Biochemist: The target is a DksA/TraR C4-type zinc finger domain-containing protein: MLSKEKIDFYRRKLEEEERAILKEIEEGKQKMDFGDDVDSFEEEADEAEEESTRLGIDAVLTERLNHIRIALGKIQDGTYGTCAKCGAEIEEEVLNVAPESDFCRTCKAKEQKPSAK

The starting binder is a nanobody: EVQLVESGGGLVQTGGSLRLSCTASGSISSLSLMGWYRQVPGTQYELVAGIWAGGATKYEDSVKGRFTISRDNAKNTLYLQMNSLKPEDTGMYYCAGRGFGEPGLSWGQGTQVTVSS

In silico complex, binder last:
């Protein structure tokens, strides 16, 4: 069971990461607003490639943001540091690297090999 | 988002028993955690008992050995068997669930448990 001090440490890291991701997403929206003023004829291929790249970045940021918000929600409801699948304590080495982690090492390994082979 | 409906609360004497039920509007197999929360003075809610997707359970220290959480995935129903009830167990009990990939809990409306001396 994580101490209150360790939970506060992870909470602050998670909040910092959340703010950074939200800022990055907002900056991307501002770029899209200005992109409406671009000449359409010579930049259509470049715009499609930029939008495809942009959509990929937004998906990654949104997924990471969701994991951070799950972790913050777990702190609020008293279940932070427990594996979402099995309820076991997530190893502190995992939380130190990625405080948004939702699974223990064992369950994470099972997720990477869903095939029965 | 799953809808949760609690039942089984009521008035009982010290030493008595109650069984709480919580029926979900959708499949509970997609939930990472289901649990029972009660309101604690000075905080919003305390996890009384939880059951994770893998079947593991956790209990708040003051209810260990007296309360048993279980679920029936086929009936989409969560149970809390409460034995040896004490006046300090009096409170509003909420069924709650969190899906994989969801940052917050879905909450029921609550059912009152009152334990008289």
């Amino acid at each position: 069971m994580l101490s209150k001090e360790k939970i506060d440490f992870y909470r602050r890291k998670l909040e910092e990461e959340e703010r950074a991701i939200l800022k990055e997403i907002e900056e991307g929206k501002q770029k899209m607003d200005f992109g409406d003023d671009v000449d359409s004829f010579e930049e259509e291929a470049d715009e499609a490639e930029e939008e495809s790249t942009r959509l990929g970045i937004d998906a990654v940021l949104t997924e990471r943001l969701n994991h951070i918000r799950i972790a913050l929600g777990k702190i609020q409801d008293g279940t932070y540091g427990t594996c979402a699948k099995c309820g076991a304590e997530i190893e502190e080495e995992v939380l130190n690297v990625a405080p948004e982690s939702d699974f223990c090492r064992t369950c994470k390994a099972k997720e990477q090999k869903p095939s029965a082979k | 988002e799953v809808q949760l409906v609690e039942s089984g609360g009521g008035l009982v004497q010290t030493g008595g028993s109650l069984r709480l039920s919580c029926t979900a509007s959708g499949s509970i197999s997609s939930l990472s955690l289901m649990g029972w929360y009660r309101q604690v003075p000075g905080t919003q809610y305390e996890l009384v008992a939880g059951i994770w997707a893998g079947g593991a359970t956790k209990y708040e220290d003051s209810v260990k050995g007296r309360f048993t959480i279980s679920r029936d995935n086929a009936k989409n129903t969560l149970y809390l068997q409460m034995n040896s009830l004490k006046p300090e167990d009096t409170g509003m009990y909420y069924c709650a669930g969190r899906g994989f990939g969801e940052p917050g809990l879905s909450w029921g409306q609550g059912t009152q448990v009152t334990v008289s001396s």

How does it sit?

Structural biologist: It spans a target helix and the adjoining cysteine-bearing loop. Numbering each chain sequentially, the binder's CDR2 lies along the loop, with Trp52 against target Thr79, Ala84, Cys86 and Gly87. CDR3 reaches the helix, where binder Arg98, Leu105 and framework Tyr37 converge on target Asp77. Structures and outcomes here are computed, not measured, with each edit judged by how a model rates the predicted interface.

Biochemist: What do R98D and G101L do in CDR3?

Structural biologist: They are predicted to be very harmful, leaving no reliable pose. Binder Arg98 forms a salt bridge with target Asp77, hydrogen-bonds to Thr79 and touches Lys74, while Gly101's backbone bonds to Asn66. Aspartate would plausibly repel Asp77, though the leucine may also contribute.

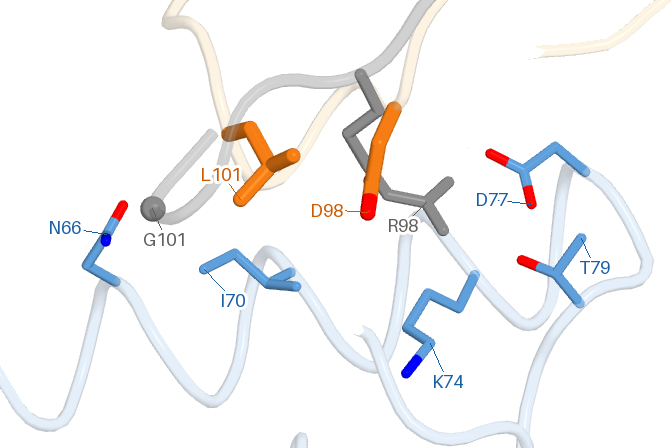
R98D and G101L overlaid on the earlier pose near target Asn66, Asp77 and Thr79, with old side chains gray, new ones orange and target residues blue. In every panel, a dashed line is a polar contact in that particular model; the text goes by what most predictions agree on, which may be fewer bonds.

Biochemist: And P103E with L105K?

Structural biologist: Great harm is predicted, and the placement becomes uncertain. Binder Pro103 rests on target Arg69 and Ile70, and Leu105 on Asp77. The new charges look complementary, but may be poor substitutes for nonpolar packing.

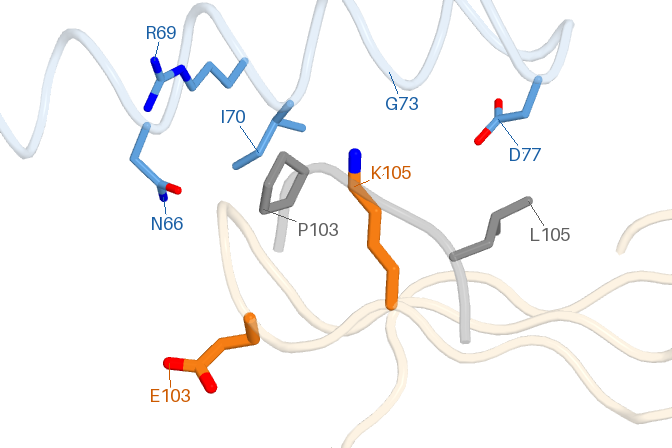
P103E and L105K overlaid on the earlier pose near target Arg69, Ile70 and Asp77.

Biochemist: What about L33F in CDR1 and G54E in CDR2?

Structural biologist: This pair is predicted to be helpful and becomes the baseline. Binder Phe33 packs against target Thr79, which leucine only grazed. Glu54 keeps glycine's backbone hydrogen bond to target Lys85 and adds packing against Lys85 and Cys86. Either gain could outweigh binder Phe100 losing target Phe103.

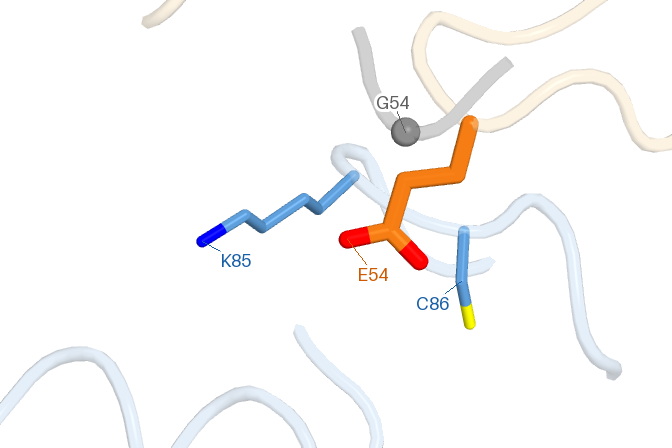
G54E beside target Lys85 and Cys86.

Biochemist: From there, F33E and G101Y?

Structural biologist: The mutant is predicted to be severely harmful, with no dependable pose. Glutamate replaces the ring on target Thr79 with a charge. Binder Gly101 now just brushes target Ile70, and tyrosine may not fit there.

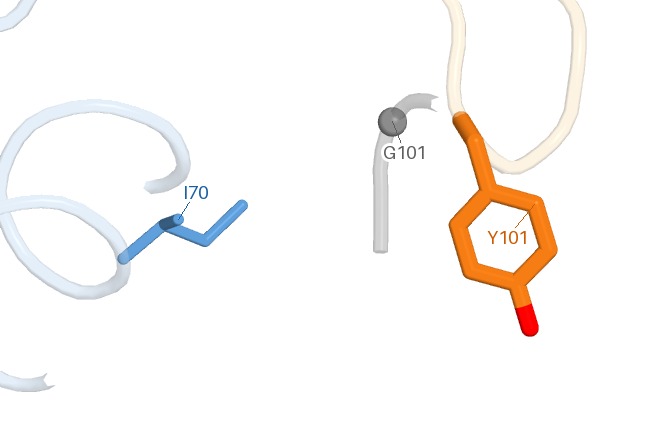
G101Y near target Ile70.

Biochemist: How about F33L with L105Y?

Structural biologist: These edits are predicted to be very harmful, and the model cannot settle on a pose. The starting design docked with Leu33, so I suspect Tyr105, whose ring could crowd target Asp77.

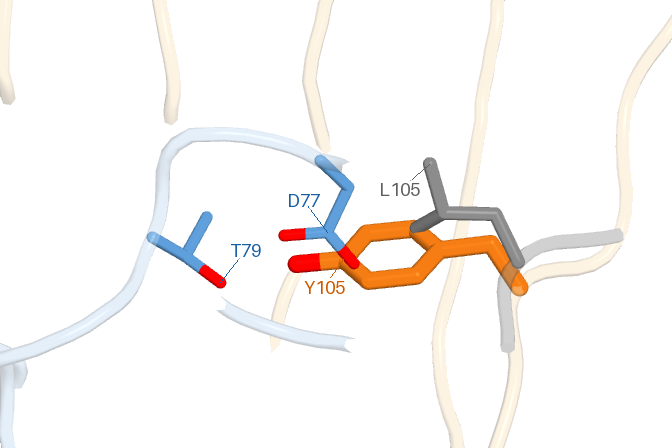
L105Y overlaid on the earlier pose near target Asp77 and Thr79.

Biochemist: Suppose we combine S32P in CDR1 with F100Y and P103A.

Structural biologist: That is predicted to be harmful. Position 32 still skims target Ala84, and Ala103 retains Ile70, but Tyr100 loosens phenylalanine's packing on Ala84 and Lys85. Binder Trp52 also loses Ala84, and Glu54 its backbone bond, suggesting a weaker hold on the loop.

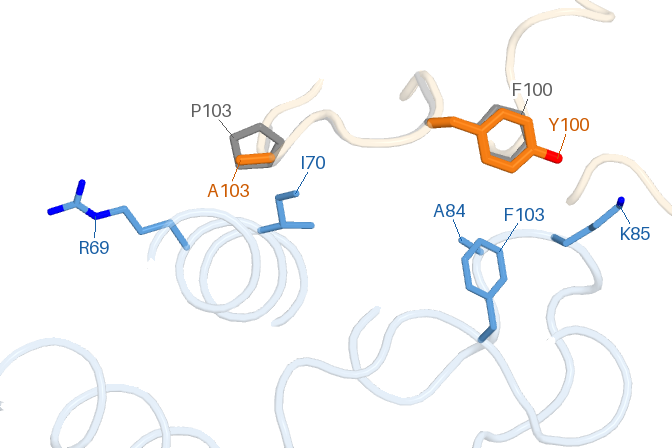
P103A and F100Y with target Arg69, Ile70, Ala84 and Lys85.

Biochemist: And S32R, E54V and P103W?

Structural biologist: Together they are predicted to be highly harmful, with no credible pose. Arginine and tryptophan add bulk near target Ala84 and Ile70, while branched valine might disturb the backbone bond to Lys85. Their effects cannot be separated.

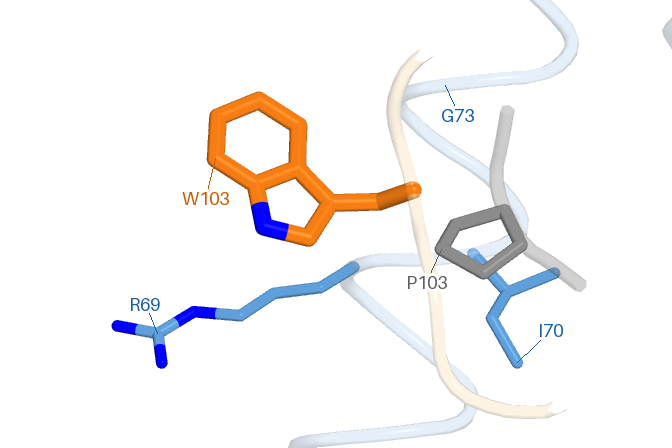
P103W near target Arg69, Ile70 and Gly73.

Biochemist: What of the smaller side chains in E54A and R98T?

Structural biologist: The prediction is very harmful, without a trustworthy pose. Alanine offers target Lys85 and Cys86 less surface, and threonine cannot make the Asp77 salt bridge. Since the design docked with glycine at 54, losing Arg98 seems the likelier cause.

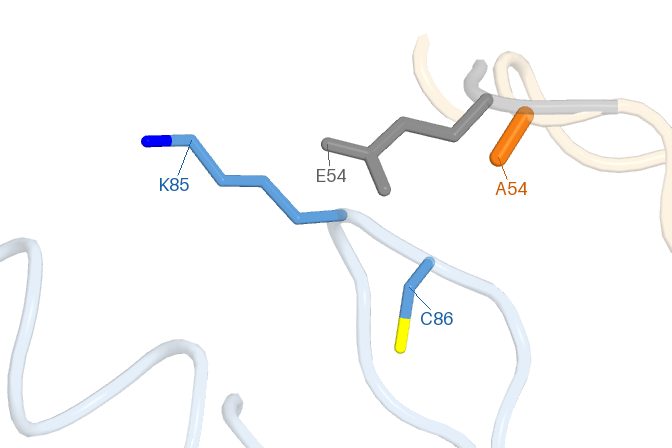
E54A beside target Lys85 and Cys86.

Biochemist: Then A53L in CDR2 with R98Y?

Structural biologist: Severe harm is predicted, and docking is unresolved. Binder Ala53 has only a glancing contact with target Lys85, so leucine's effect is unclear. Tyrosine, like aspartate and threonine, removes the positive charge facing target Asp77.

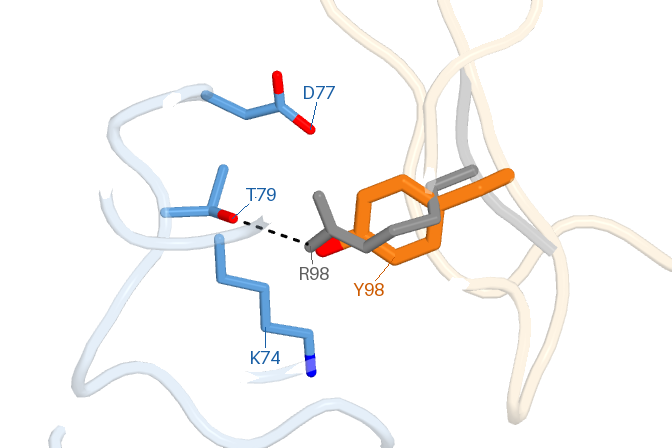
R98Y near target Lys74, Asp77 and Thr79.

Biochemist: How do P103N and L105I fare?

Structural biologist: They are predicted to be harmless, with no real gain, so the baseline stays. Binder Asn103 keeps target Ile70 and also meets Arg69, while Ile105 lies against Asp77 as leucine does. Similar size probably preserves the fit.

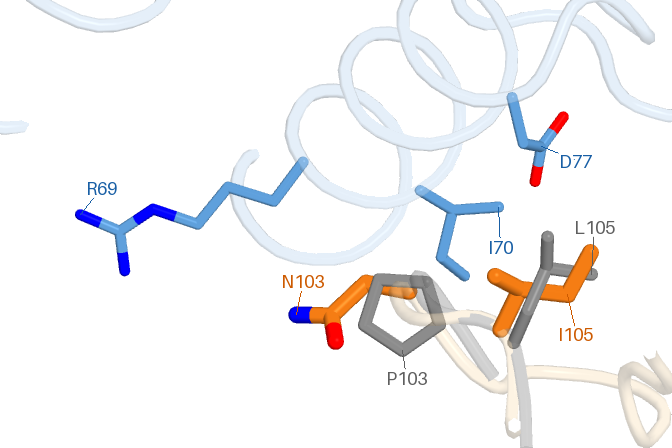
P103N and L105I with target Arg69, Ile70 and Asp77.

Biochemist: What happens with F100Q and G101R?

Structural biologist: This mutant is predicted to be harmful. Binder Arg101 gains a salt bridge to target Glu63, but Gln100 gives up Ala84 and Lys85 and merely brushes Ile70, and Trp52 loses Cys86. The new charge pair apparently cannot repay the lost loop packing.

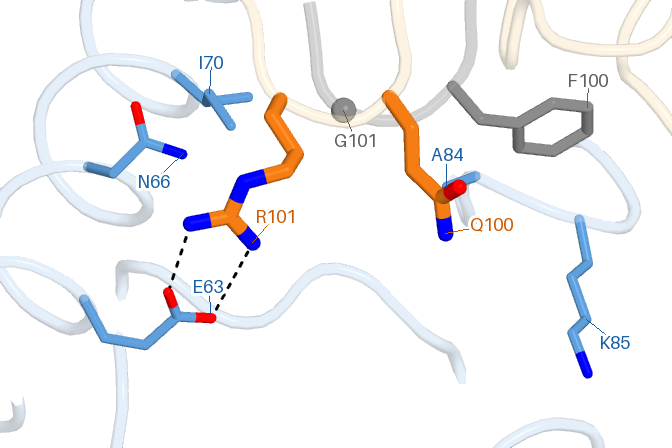
F100Q and G101R with target Glu63, Ile70, Ala84 and Lys85.

Biochemist: And E54D with K58R, both in CDR2?

Structural biologist: They are predicted to be very harmful. Binder Asp54 keeps glutamate's contacts, and Arg58 leans on target Met1, which lysine scarcely reached. Binder Trp52 loses Cys86 and Phe100 loses Lys85, but the contacts hardly explain so large a drop.

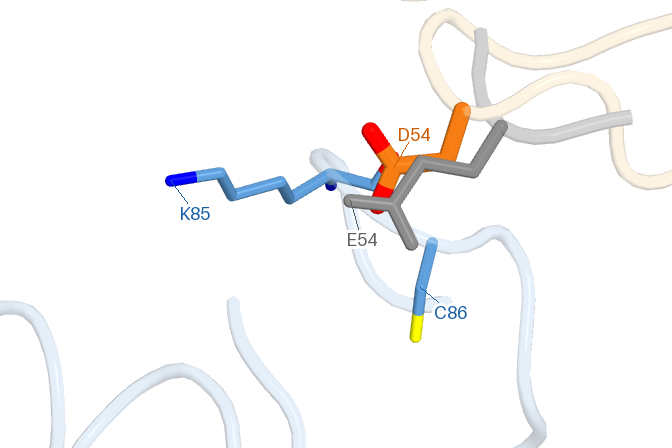
E54D beside target Lys85 and Cys86.

Biochemist: What about F33D, K58L and P103F?

Structural biologist: The combination is predicted to be strongly harmful, with no convincing pose. Aspartate removes the ring from target Thr79, leucine removes a lightly engaged charge, and phenylalanine may crowd the helix at Ile70. Any could contribute.

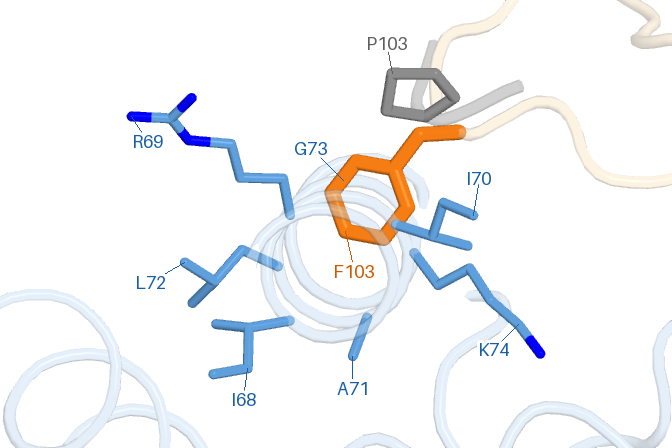
P103F overlaid on the earlier pose near target Arg69, Ile70 and Gly73.

Biochemist: And A53P with K58R?

Structural biologist: These edits are predicted to be helpful and enter the baseline. Binder Pro53 sits against target Lys85, perhaps stiffening CDR2, and Arg58 hydrogen-bonds to the Gly87 backbone, although Phe100 loses Lys85. K58R also accompanied E54D, so that drop may reflect the aspartate or the pairing.

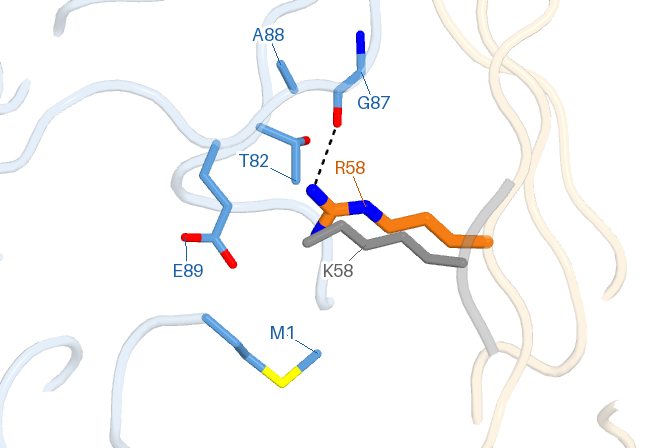
K58R near target Met1, Thr82 and Gly87.

Biochemist: What about A56R in CDR2, with G99L and G104L in CDR3?

Structural biologist: Predicted to be helpful, all three are carried forward. Where alanine barely reached target Cys86, Arg56 bonds to its backbone and lies along Cys86, Gly87 and Ala88. Binder Leu99 makes no lasting contact and Leu104 only grazes target Gln76. Arginine is the likeliest contributor, though it is not isolated.

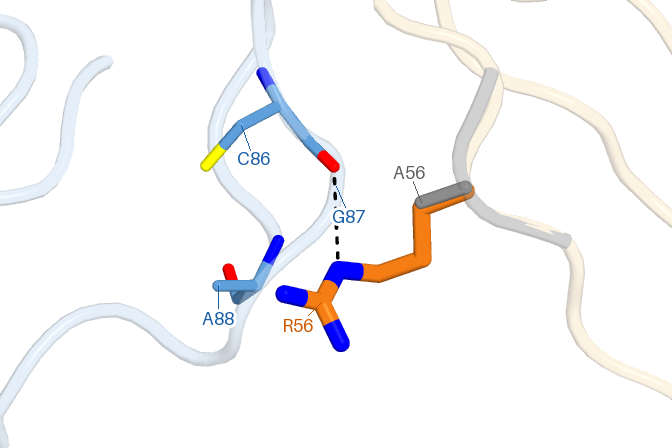
A56R beside target Cys86, Gly87 and Ala88.

Biochemist: And S29T with S30D in CDR1?

Structural biologist: The pair is predicted to be harmless, leaving things about level, and is not kept. Neither position holds a steady target contact before or after.

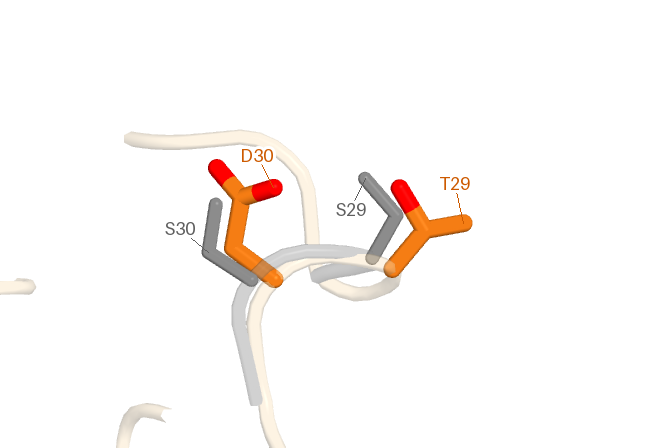
S29T and S30D, with no target residue close enough to draw.

Biochemist: What do E54L and L99R do?

Structural biologist: They are predicted to be very harmful. Binder Leu54 keeps target Cys86 but loses both packing and the backbone bond with Lys85, while Arg99 stays unengaged. Binder Phe100 regains target Lys85 and Phe103, yet Pro103 loses Arg69 and Leu105 loses Asp77, suggesting a shift away from the helix.

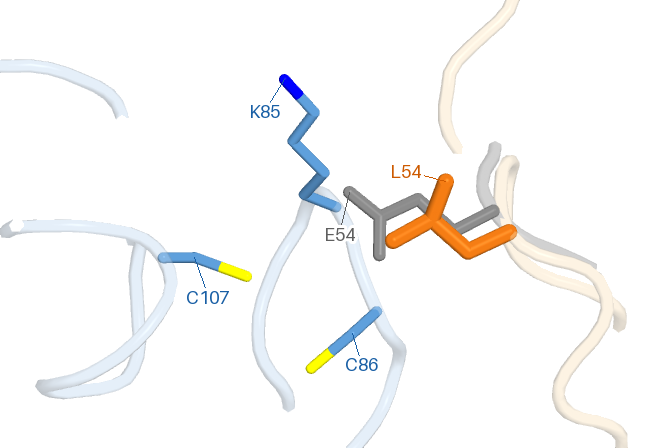
E54L near target Lys85, Cys86 and Cys107.

Biochemist: And E54Q with R56Y?

Structural biologist: Great harm is predicted. Binder Gln54 keeps target Cys86 but releases Lys85, possibly because the acid favored that lysine. Tyr56 retains Gly87 and Ala88 but loses Cys86, backbone bond included, and Trp52 loses Cys86 too.

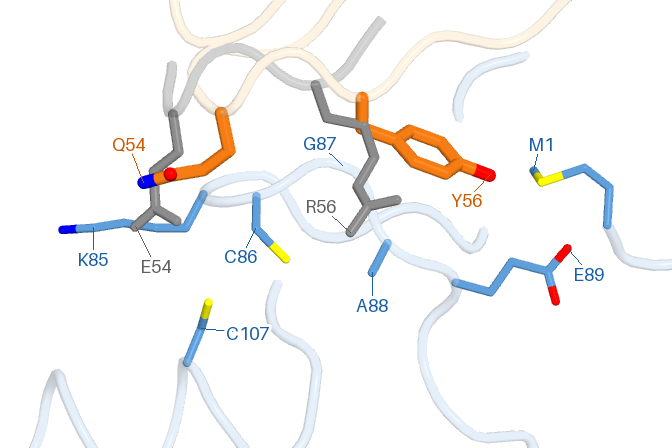
E54Q and R56Y near target Lys85, Cys86, Gly87 and Ala88.

Biochemist: Which design comes out best overall?

Structural biologist: The one carrying L33F, A53P, G54E, A56R, K58R, G99L and G104L: EVQLVESGGGLVQTGGSLRLSCTASGSISSLSFMGWYRQVPGTQYELVAGIWPEGRTRYEDSVKGRFTISRDNAKNTLYLQMNSLKPEDTGMYYCAGRLFGEPLLSWGQGTQVTVSS

It is predicted to be far better than the start, though confidence in its interface is only moderate.

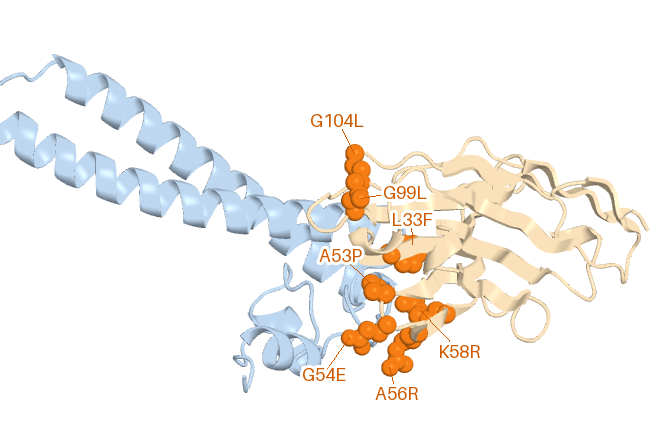
The final complex, with the target pale blue, the binder pale orange and changed side chains as orange spheres.

Biochemist: So what does this target want from a binder?

Structural biologist: The predictions favor holding both loop and helix. Along the target loop from Thr82 to Ala88, that means binder Trp52's broad ring, a compact Pro53, Glu54 against Lys85, and Arg56 bonding to exposed backbone. Arg58 sits nearby, touching target Met1 in the final model, and aromatic Phe33 covers target Thr79.

At target Asp77, they favor binder Arg98 for charge, Tyr37 for hydrogen bonding and leucine or isoleucine at 105. Further along the helix, they favor Gly101, whose backbone meets target Asn66, and a modest side chain at 103 against Arg69 and Ile70.

They disfavor replacing binder Arg98, Glu54 or Phe100, acids at 33, bulk at 101 or 103, and lysine or tyrosine at 105. Every mutant combines edits, so these preferences remain inferences.